Substitutions in an antibody Fv against BolA-like protein 3

The target is BolA-like protein 3 from Panagrolaimidae, possibly a single domain of it: MGPPTTTLAEKHIVSKLKEAFKKAKIVEAEDISGGCGSMYKVRVEAPEFSGKLKVQQHKMVTDCLKEDIKNWHGIVIETKAV

The starting Fv, numbered sequentially along each chain, is: VH: QVQLQESGPGLVKPSETLSLTCTVSGGSISSSLRPWGWIRQPPGKGLEWIGSIYSEGTTNYNPSLKSRVTISVDTSKNQFSLKMNSMTAADTAVYYCARDIEIVFFGFGPSLSSIFDYWGQGTLVTVSS VL: QSALTQPPSVSGAPGQRVAISCTGSSANILKKNPVHWYQQLPRTAPKLLIYGTTKRPSGVPDRFSGSQSGTSASLVITGLQPEDEADYFCQSYDNSLLAAVFGTGTKVTVL

A model of the two together, with the target as the first chain:
Amino acid sequence: MGPPTTTLAEKHIVSKLKEAFKKAKIVEAEDISGGCGSMYKVRVEAPEFSGKLKVQQHKMVTDCLKEDIKNWHGIVIETKAV
Amino acid sequence: QVQLQESGPGLVKPSETLSLTCTVSGGSISSSLRPWGWIRQPPGKGLEWIGSIYSEGTTNYNPSLKSRVTISVDTSKNQFSLKMNSMTAADTAVYYCARDIEIVFFGFGPSLSSIFDYWGQGTLVTVSS
Amino acid sequence: QSALTQPPSVSGAPGQRVAISCTGSSANILKKNPVHWYQQLPRTAPKLLIYGTTKRPSGVPDRFSGSQSGTSASLVITGLQPEDEADYFCQSYDNSLLAAVFGTGTKVTVL
Repeated sequence: MGPPTTTLAEKHIVSKLKEAFKKAKIVEAEDISGGCGSMYKVRVEAPEFSGKLKVQQHKMVTDCLKEDIKNWHGIVIETKAV
Repeated sequence: QVQLQESGPGLVKPSETLSLTCTVSGGSISSSLRPWGWIRQPPGKGLEWIGSIYSEGTTNYNPSLKSRVTISVDTSKNQFSLKMNSMTAADTAVYYCARDIEIVFFGFGPSLSSIFDYWGQGTLVTVSS
Repeated sequence: QSALTQPPSVSGAPGQRVAISCTGSSANILKKNPVHWYQQLPRTAPKLLIYGTTKRPSGVPDRFSGSQSGTSASLVITGLQPEDEADYFCQSYDNSLLAAVFGTGTKVTVL
């Protein structure tokens, strides 16, 4: 519970995001539900976001994680075009 | 812990421009990808979101105020600012800055929602001649 | 008028239960988006009390709970205490306006 503890779920999310955003400079995922696996924060800094509105960038992330989020309560999405 | 503090004049003449600054401490605007927001509250009334800004300068504005509002950020000073043109008596309010957390909640469909988890203490701005 | 309507006031004696409604004027607000709640003590800034309809931030007692159905949401305070006397605002998001929207506010009085 200190700094983000890497879990299999967090590693899985990062792997999927890296596959979708192959040019990404930063991809991070953190379980923010205290280990319950129901709320995640993700950070993606990628050139694929260039020229897109924030809502479009966030949709690209949720589309990537479409199957994973079926069992989640929510996600905090942080994106940056780089 | 993140703290926010509003600063600026408490009195603005009608038709003039309000200029407020929010100083962030205990956290960094430049390293955060979360937006930062302005919210106002007329005395004895409810709250109205004005707009929010990301560290790279992207803004979202309340459509009802968009024509009069500019929000800007100065990451070197760890500050973000509000300018509101053409002030009237109806704009008299306590102005708050706040940290804006954008979350997608899945029990309602994939829609964005903002919550405001840290607030400044507010500054009263009176519009009077 | 306001997209989120609350009763202007509710009251209860210490130890009792009070409920505050929050009703949306459009299906797009509360059918498609969760509600959040803020407590504003006299002369202070609002404080996040409930988010995502039911979630309590750290430090918020479990006597505060939230629910949501259809175009309506509710904040319930059980075991009402004198320090709960405050204004309470619901808040949601309007996808058509791309804007955060606050309710009209409810003053809770502890008798």

Every structure and binding effect described here is a computed prediction, not a measurement.

The first variant carries heavy Y54I in CDR-H2, where the tyrosine rests against target K54. The result is a large predicted loss. The model cannot place this variant reliably, perhaps because a short, branched side chain cannot replace a flat ring lying along a lysine.

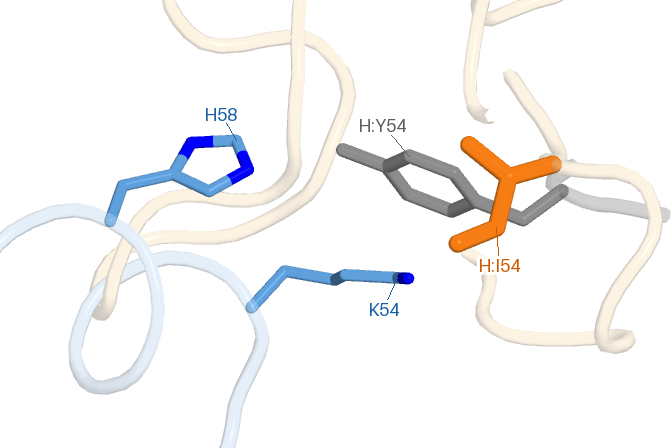
Heavy Y54I, laid onto the parent's pose near target K54 and H58, with the old side chain gray, the new one orange and target residues blue. These views use one predicted model apiece and draw its polar contacts as dashes; the text goes by what most predictions agree on, which may be fewer bonds.

Heavy Y54E puts a negative charge in place of the same ring beside target K54. Predicted affinity falls, and the pose is uncertain. Glutamate could in principle pair with lysine, but charge apparently does not substitute for the tyrosine's contact.

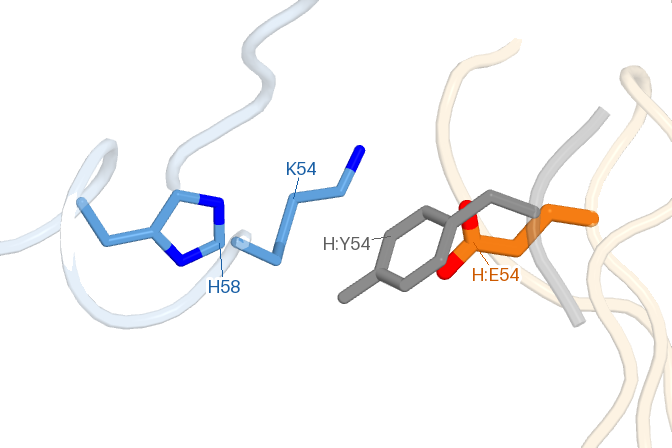
Heavy Y54E beside target K54 and H58.

Heavy Y54L comes with heavy T58V, at a threonine that has no stable target contact. The pair is predicted to diminish binding. No dependable pose emerges, and although the effects cannot be separated, losing the ring again is a plausible cause.

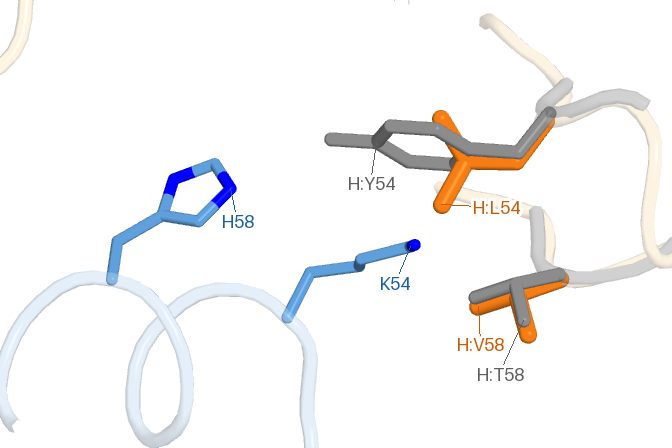
Heavy Y54L and T58V, laid onto the parent's pose near target K54 and H58.

In CDR-H1, heavy R34N replaces an arginine that forms a salt bridge with target E78 but sits near the like-charged target K41. It is predicted to be harmless, without improving on the parent sequence. Asparagine only grazes E78, while heavy F105 and light G52 gain contacts with target H73. Lost attraction and relieved repulsion may roughly cancel.

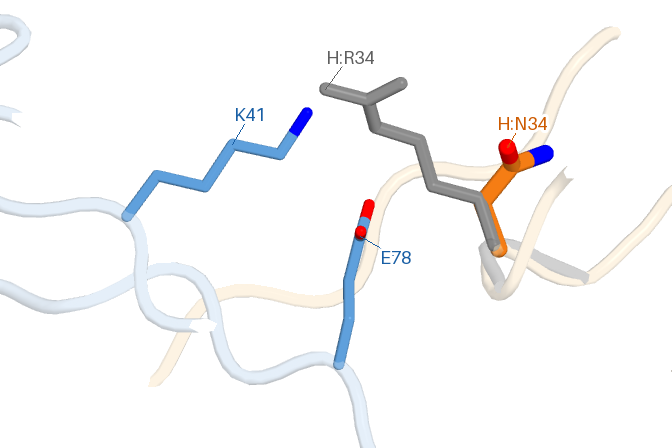
Heavy R34N with target K41 and E78.

Heavy L33G removes a side chain that lies across target strand residues R43, E45, E78, T79 and K80. This gives a predicted loss and an unreliable pose. Leucine probably covers the nonpolar stems of these mostly charged residues, which glycine cannot do.

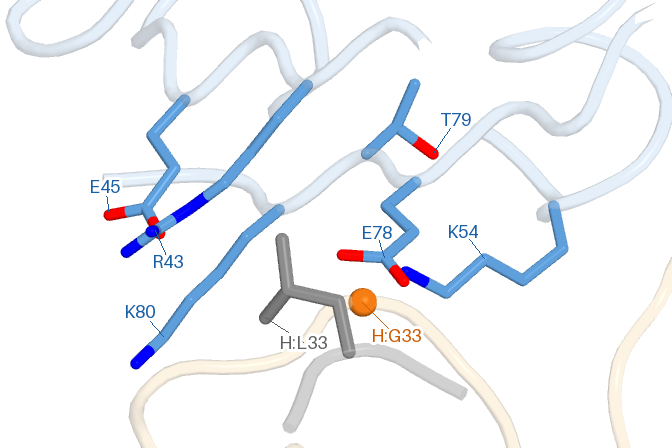
Heavy L33G with target R43, E45 and E78 to K80.

The next variant combines heavy L33S, R34S and F105W, changing that leucine, the arginine paired with target E78, and a CDR-H3 phenylalanine that brushes target H73 and G74. Predicted affinity falls sharply. With no trustworthy pose, the cause is unclear, though shrinking L33 is a suspect.

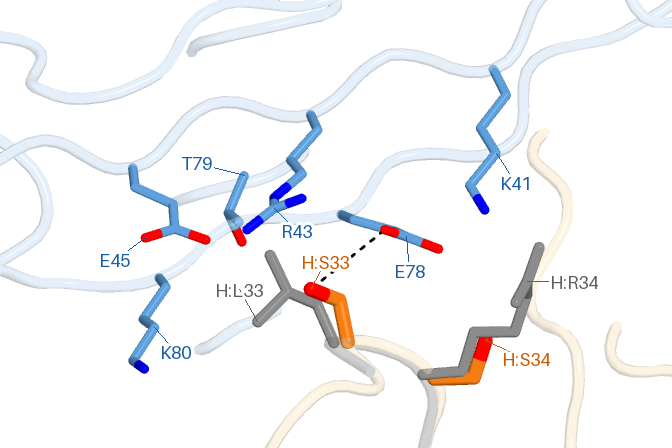
Heavy L33S and R34S near target K41, R43 and E78.

Heavy G107S alters a CDR-H3 glycine with no lasting target contact. It brings a large predicted gain and enters the parent sequence. Serine only skims target H73, but heavy F105 now settles against that histidine. These modest contacts hardly explain the gain; serine may restrict the loop to a favorable shape.

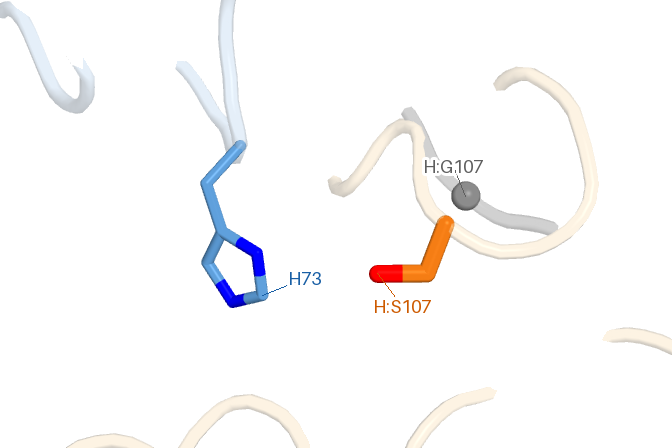
Heavy G107S next to target H73.

Heavy L33F, E102Q and F105Y are tried together. The leucine covers the target strands, the glutamate lightly meets target H58 and I75 to I77, and the phenylalanine contacts target H73. The set is predicted to be very harmful. Its pose is unresolved, so crowding by a ring at heavy position 33 is only one possibility.

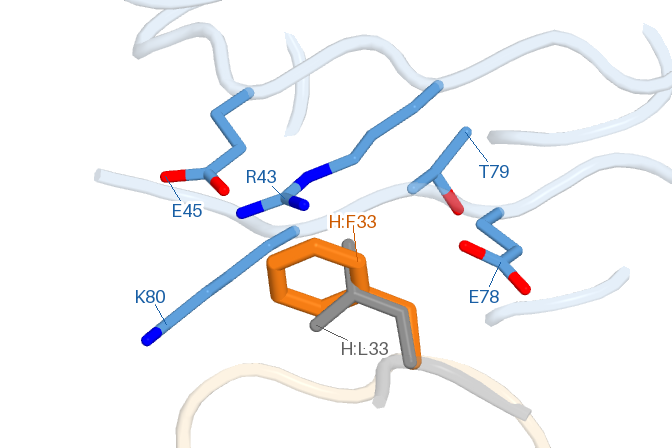
Heavy L33F with target R43, E45 and E78 to K80.

Heavy S31N changes a CDR-H1 residue whose backbone hydrogen-bonds to target R43. Predicted affinity holds steady, and serine is kept. The bond survives, as expected for one that does not use the side chain, though heavy V104 loses its packing against target I75.

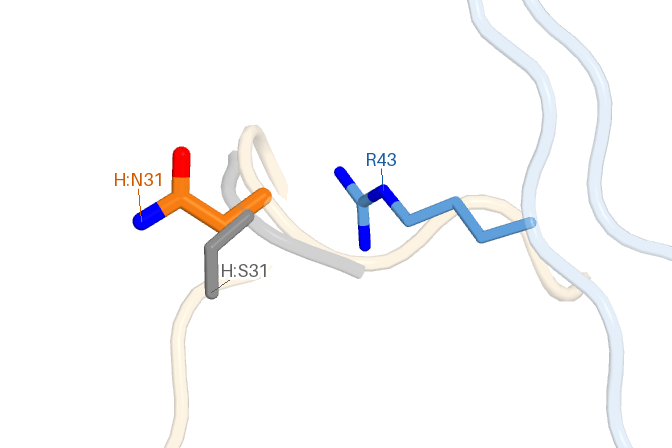
Heavy S31N beside target R43.

Heavy L33M and I101Q join light Y51W. The leucine sits on the strands, the isoleucine meets target V76, and the framework tyrosine just reaches target M39. A large predicted loss follows. Tryptophan gains contact with M39, but methionine misses target E45 and glutamine scarcely meets V76. The heavy S31 bond to target R43 and heavy R34 bridge to target E78 also vanish, suggesting a general loosening along the strands.

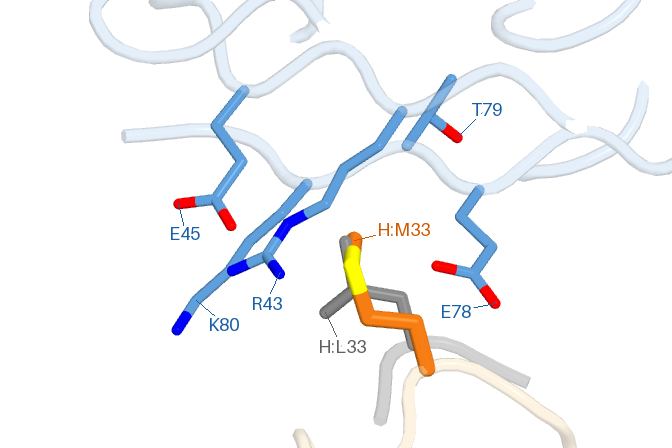
Heavy L33M with target R43, E45 and E78 to K80.

Heavy L33N is paired with heavy V104I, at a valine that contacts target I75 through both side chain and backbone. This is predicted to diminish binding. Isoleucine preserves both interactions, whereas asparagine trades leucine's broad contact for a hydrogen bond to the target T79 backbone, and heavy I101 slips off target V76. The polar bond seems poor compensation for the lost packing.

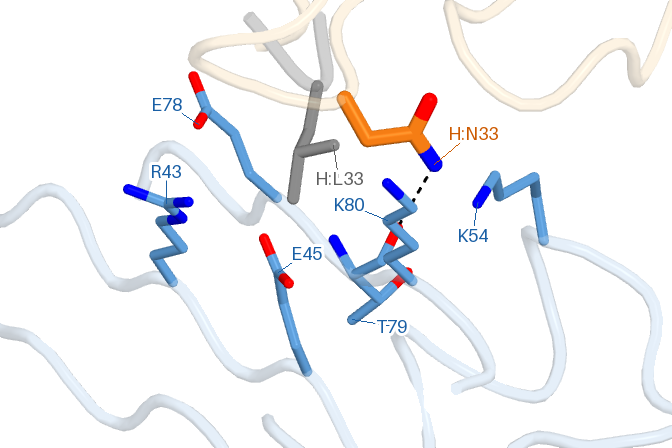
Heavy L33N near target R43, T79 and K80.

Heavy P110Y replaces a CDR-H3 proline with no persistent contact, while light K55L replaces a CDR-L2 lysine that hydrogen-bonds to target S38 and leans on target H73. Together they are predicted to boost binding, and both join the parent sequence. Tyrosine reaches target helix residue T62, leucine brushes target M39 and H73, and heavy F105 takes over M39 from heavy I103. The new helix contact may help, but neither substitution is tested alone.

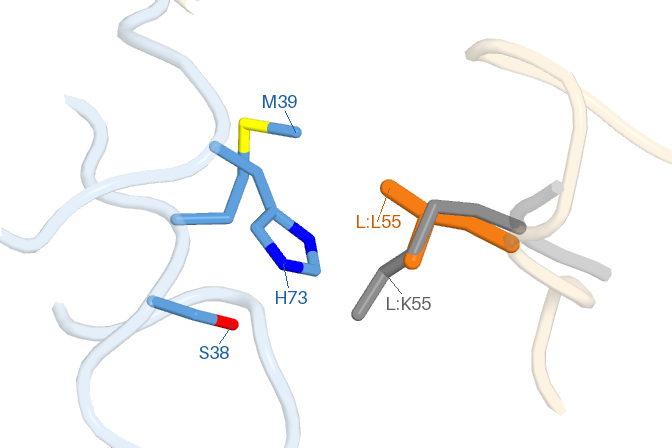
Light K55L with target S38, M39 and H73.

Heavy E102A and Y110F trim the glutamate that grazes target H58, V76 and I77, and the tyrosine against target T62. Predicted affinity falls steeply. Phenylalanine actually touches more of the helix, at target H58, K59 and T62, but alanine makes little contact and heavy I101 leaves target V76. The loop may have shifted unfavorably, through either substitution.

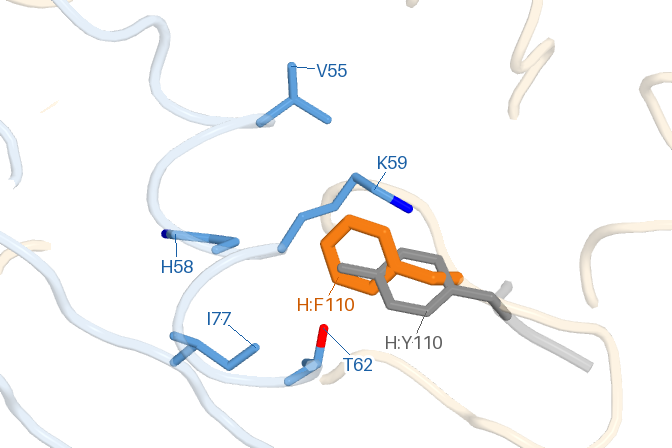
Heavy Y110F near target H58, K59 and T62.

Heavy R34K swaps the arginine that lies against and pairs with target E78 for another cation. Predicted binding is essentially unchanged, so the parent sequence stays. Lysine loses the packing but keeps both the salt bridge and the closeness to target K41, probably leaving the electrostatic balance intact.

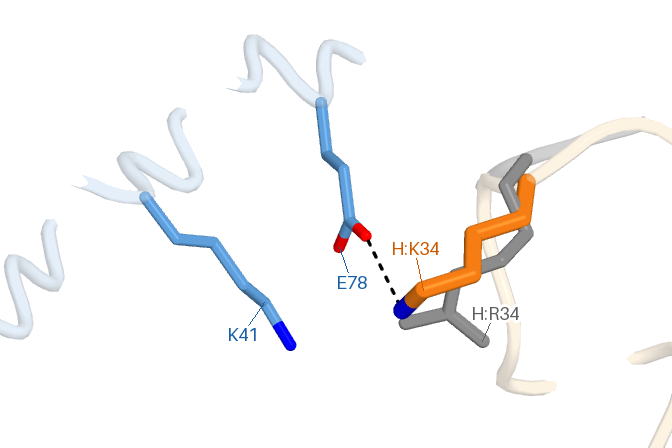
Heavy R34K with target K41 and E78.

Heavy R34K returns with heavy E102I and F106S. The glutamate has only glancing contacts, while the phenylalanine spreads over target I69 and W72 to I75, with a backbone bond to H73. The combination is predicted to be helpful, and all three enter the parent sequence.

Isoleucine meets target H58 and forms a backbone hydrogen bond with target I77, as in strand pairing. Serine retains the I69 contact and backbone bond, and adds hydrogen bonds to the backbone of target W72 and H73. Heavy L33, I103 and V104 gain contacts with target E45, M39 and I77, respectively. Since R34K alone is neutral, the gain probably comes from one or both CDR-H3 substitutions.

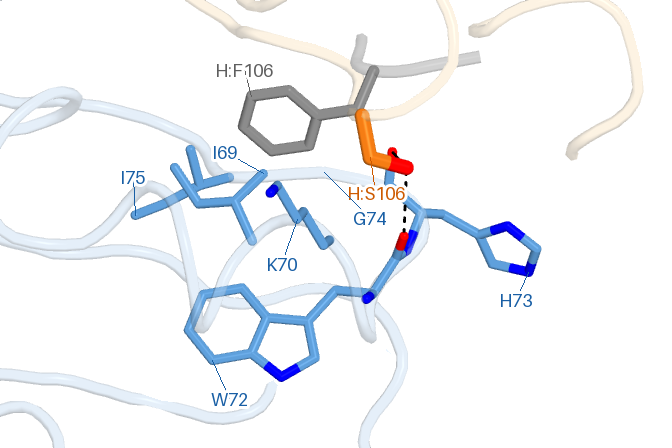
Heavy F106S with target I69, K70 and W72 to I75.

Heavy Y54D, I102M and V104M change the ring against target K54 and the residues backbone-paired with target I77 and I75. The outcome is a large predicted loss, with no convincing pose. Removing Y54 is already costly alone, so this says little about the methionines, although they are less suited to strands than the branched residues they replace.

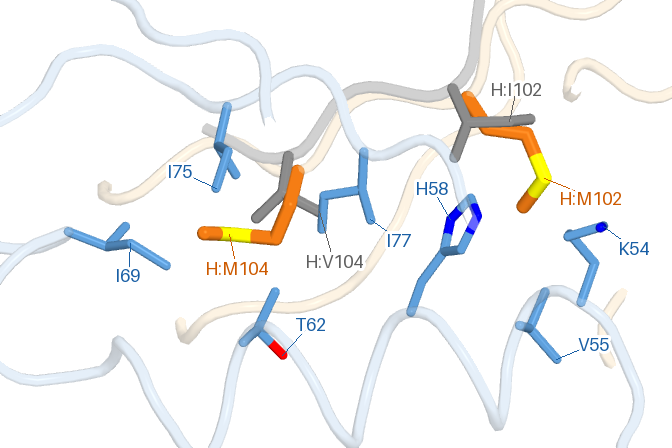
Heavy V104M and I102M near target H58, T62, I75 and I77.

Light L98Y, in CDR-L3, enlarges a leucine that touches target V55. It is predicted to be neutral and is not kept. Tyrosine makes the same contact, so its extra bulk apparently adds nothing.

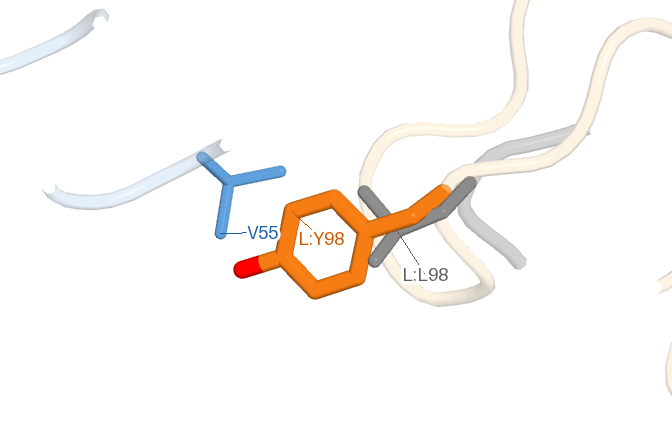
Light L98Y beside target V55.

Heavy S31L, F105Y and Y110I alter the serine bonded to target R43, the phenylalanine on target M39, and the tyrosine that now lies against target K66 and I69 and hydrogen-bonds to the K66 backbone. Predicted affinity falls. The R43 bond and the M39 and K66 contacts disappear, isoleucine keeps only I69, and heavy L112 leaves target V55. Any of these losses could contribute.

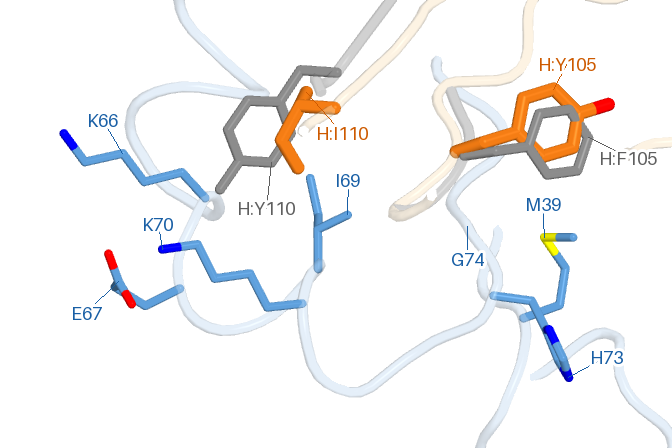
Heavy Y110I and F105Y near target M39, K66, I69 and H73.

The best design carries heavy R34K, E102I, F106S, G107S and P110Y with light K55L. It has a confidently modelled interface and a large predicted gain over the start: VH: QVQLQESGPGLVKPSETLSLTCTVSGGSISSSLKPWGWIRQPPGKGLEWIGSIYSEGTTNYNPSLKSRVTISVDTSKNQFSLKMNSMTAADTAVYYCARDIIIVFSSFGYSLSSIFDYWGQGTLVTVSS VL: QSALTQPPSVSGAPGQRVAISCTGSSANILKKNPVHWYQQLPRTAPKLLIYGTTLRPSGVPDRFSGSQSGTSASLVITGLQPEDEADYFCQSYDNSLLAAVFGTGTKVTVL

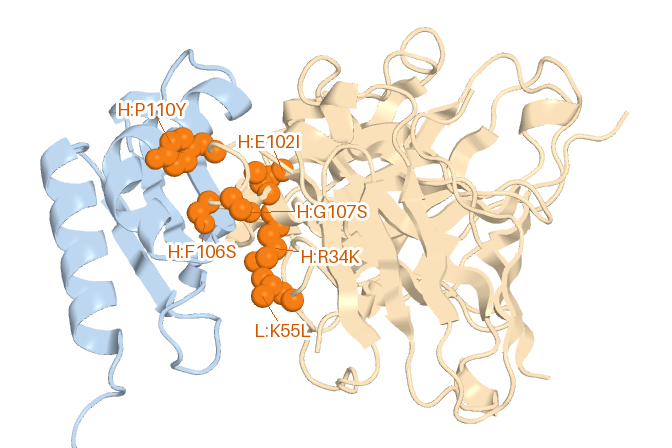
The final complex, with the target pale blue, the binder pale orange and side chains that differ from the start as orange spheres.

The predictions favor a CDR-H3 that pairs with the target's I75 to I77 strand, using branched hydrophobic residues at heavy 101 to 104, with heavy F105 on target M39. Serine is favored over glycine at heavy 107. Heavy S106 at the target W72–H73 loop, heavy Y110 on the helix at target K66 and I69, and light L55 by target H73 are supported only in combination with other substitutions.

Outside that loop, the predictions favor leucine at heavy 33 across the target strands and tyrosine at heavy 54 against target K54, which also forms a salt bridge with heavy E56. Every variant replacing L33 or Y54 loses predicted affinity, so smaller, polar or differently shaped residues there are best avoided, as are changes that pull heavy I101 off target V76. Heavy 31, heavy 34 and light 98 tolerate the single substitutions tried, with no predicted gain.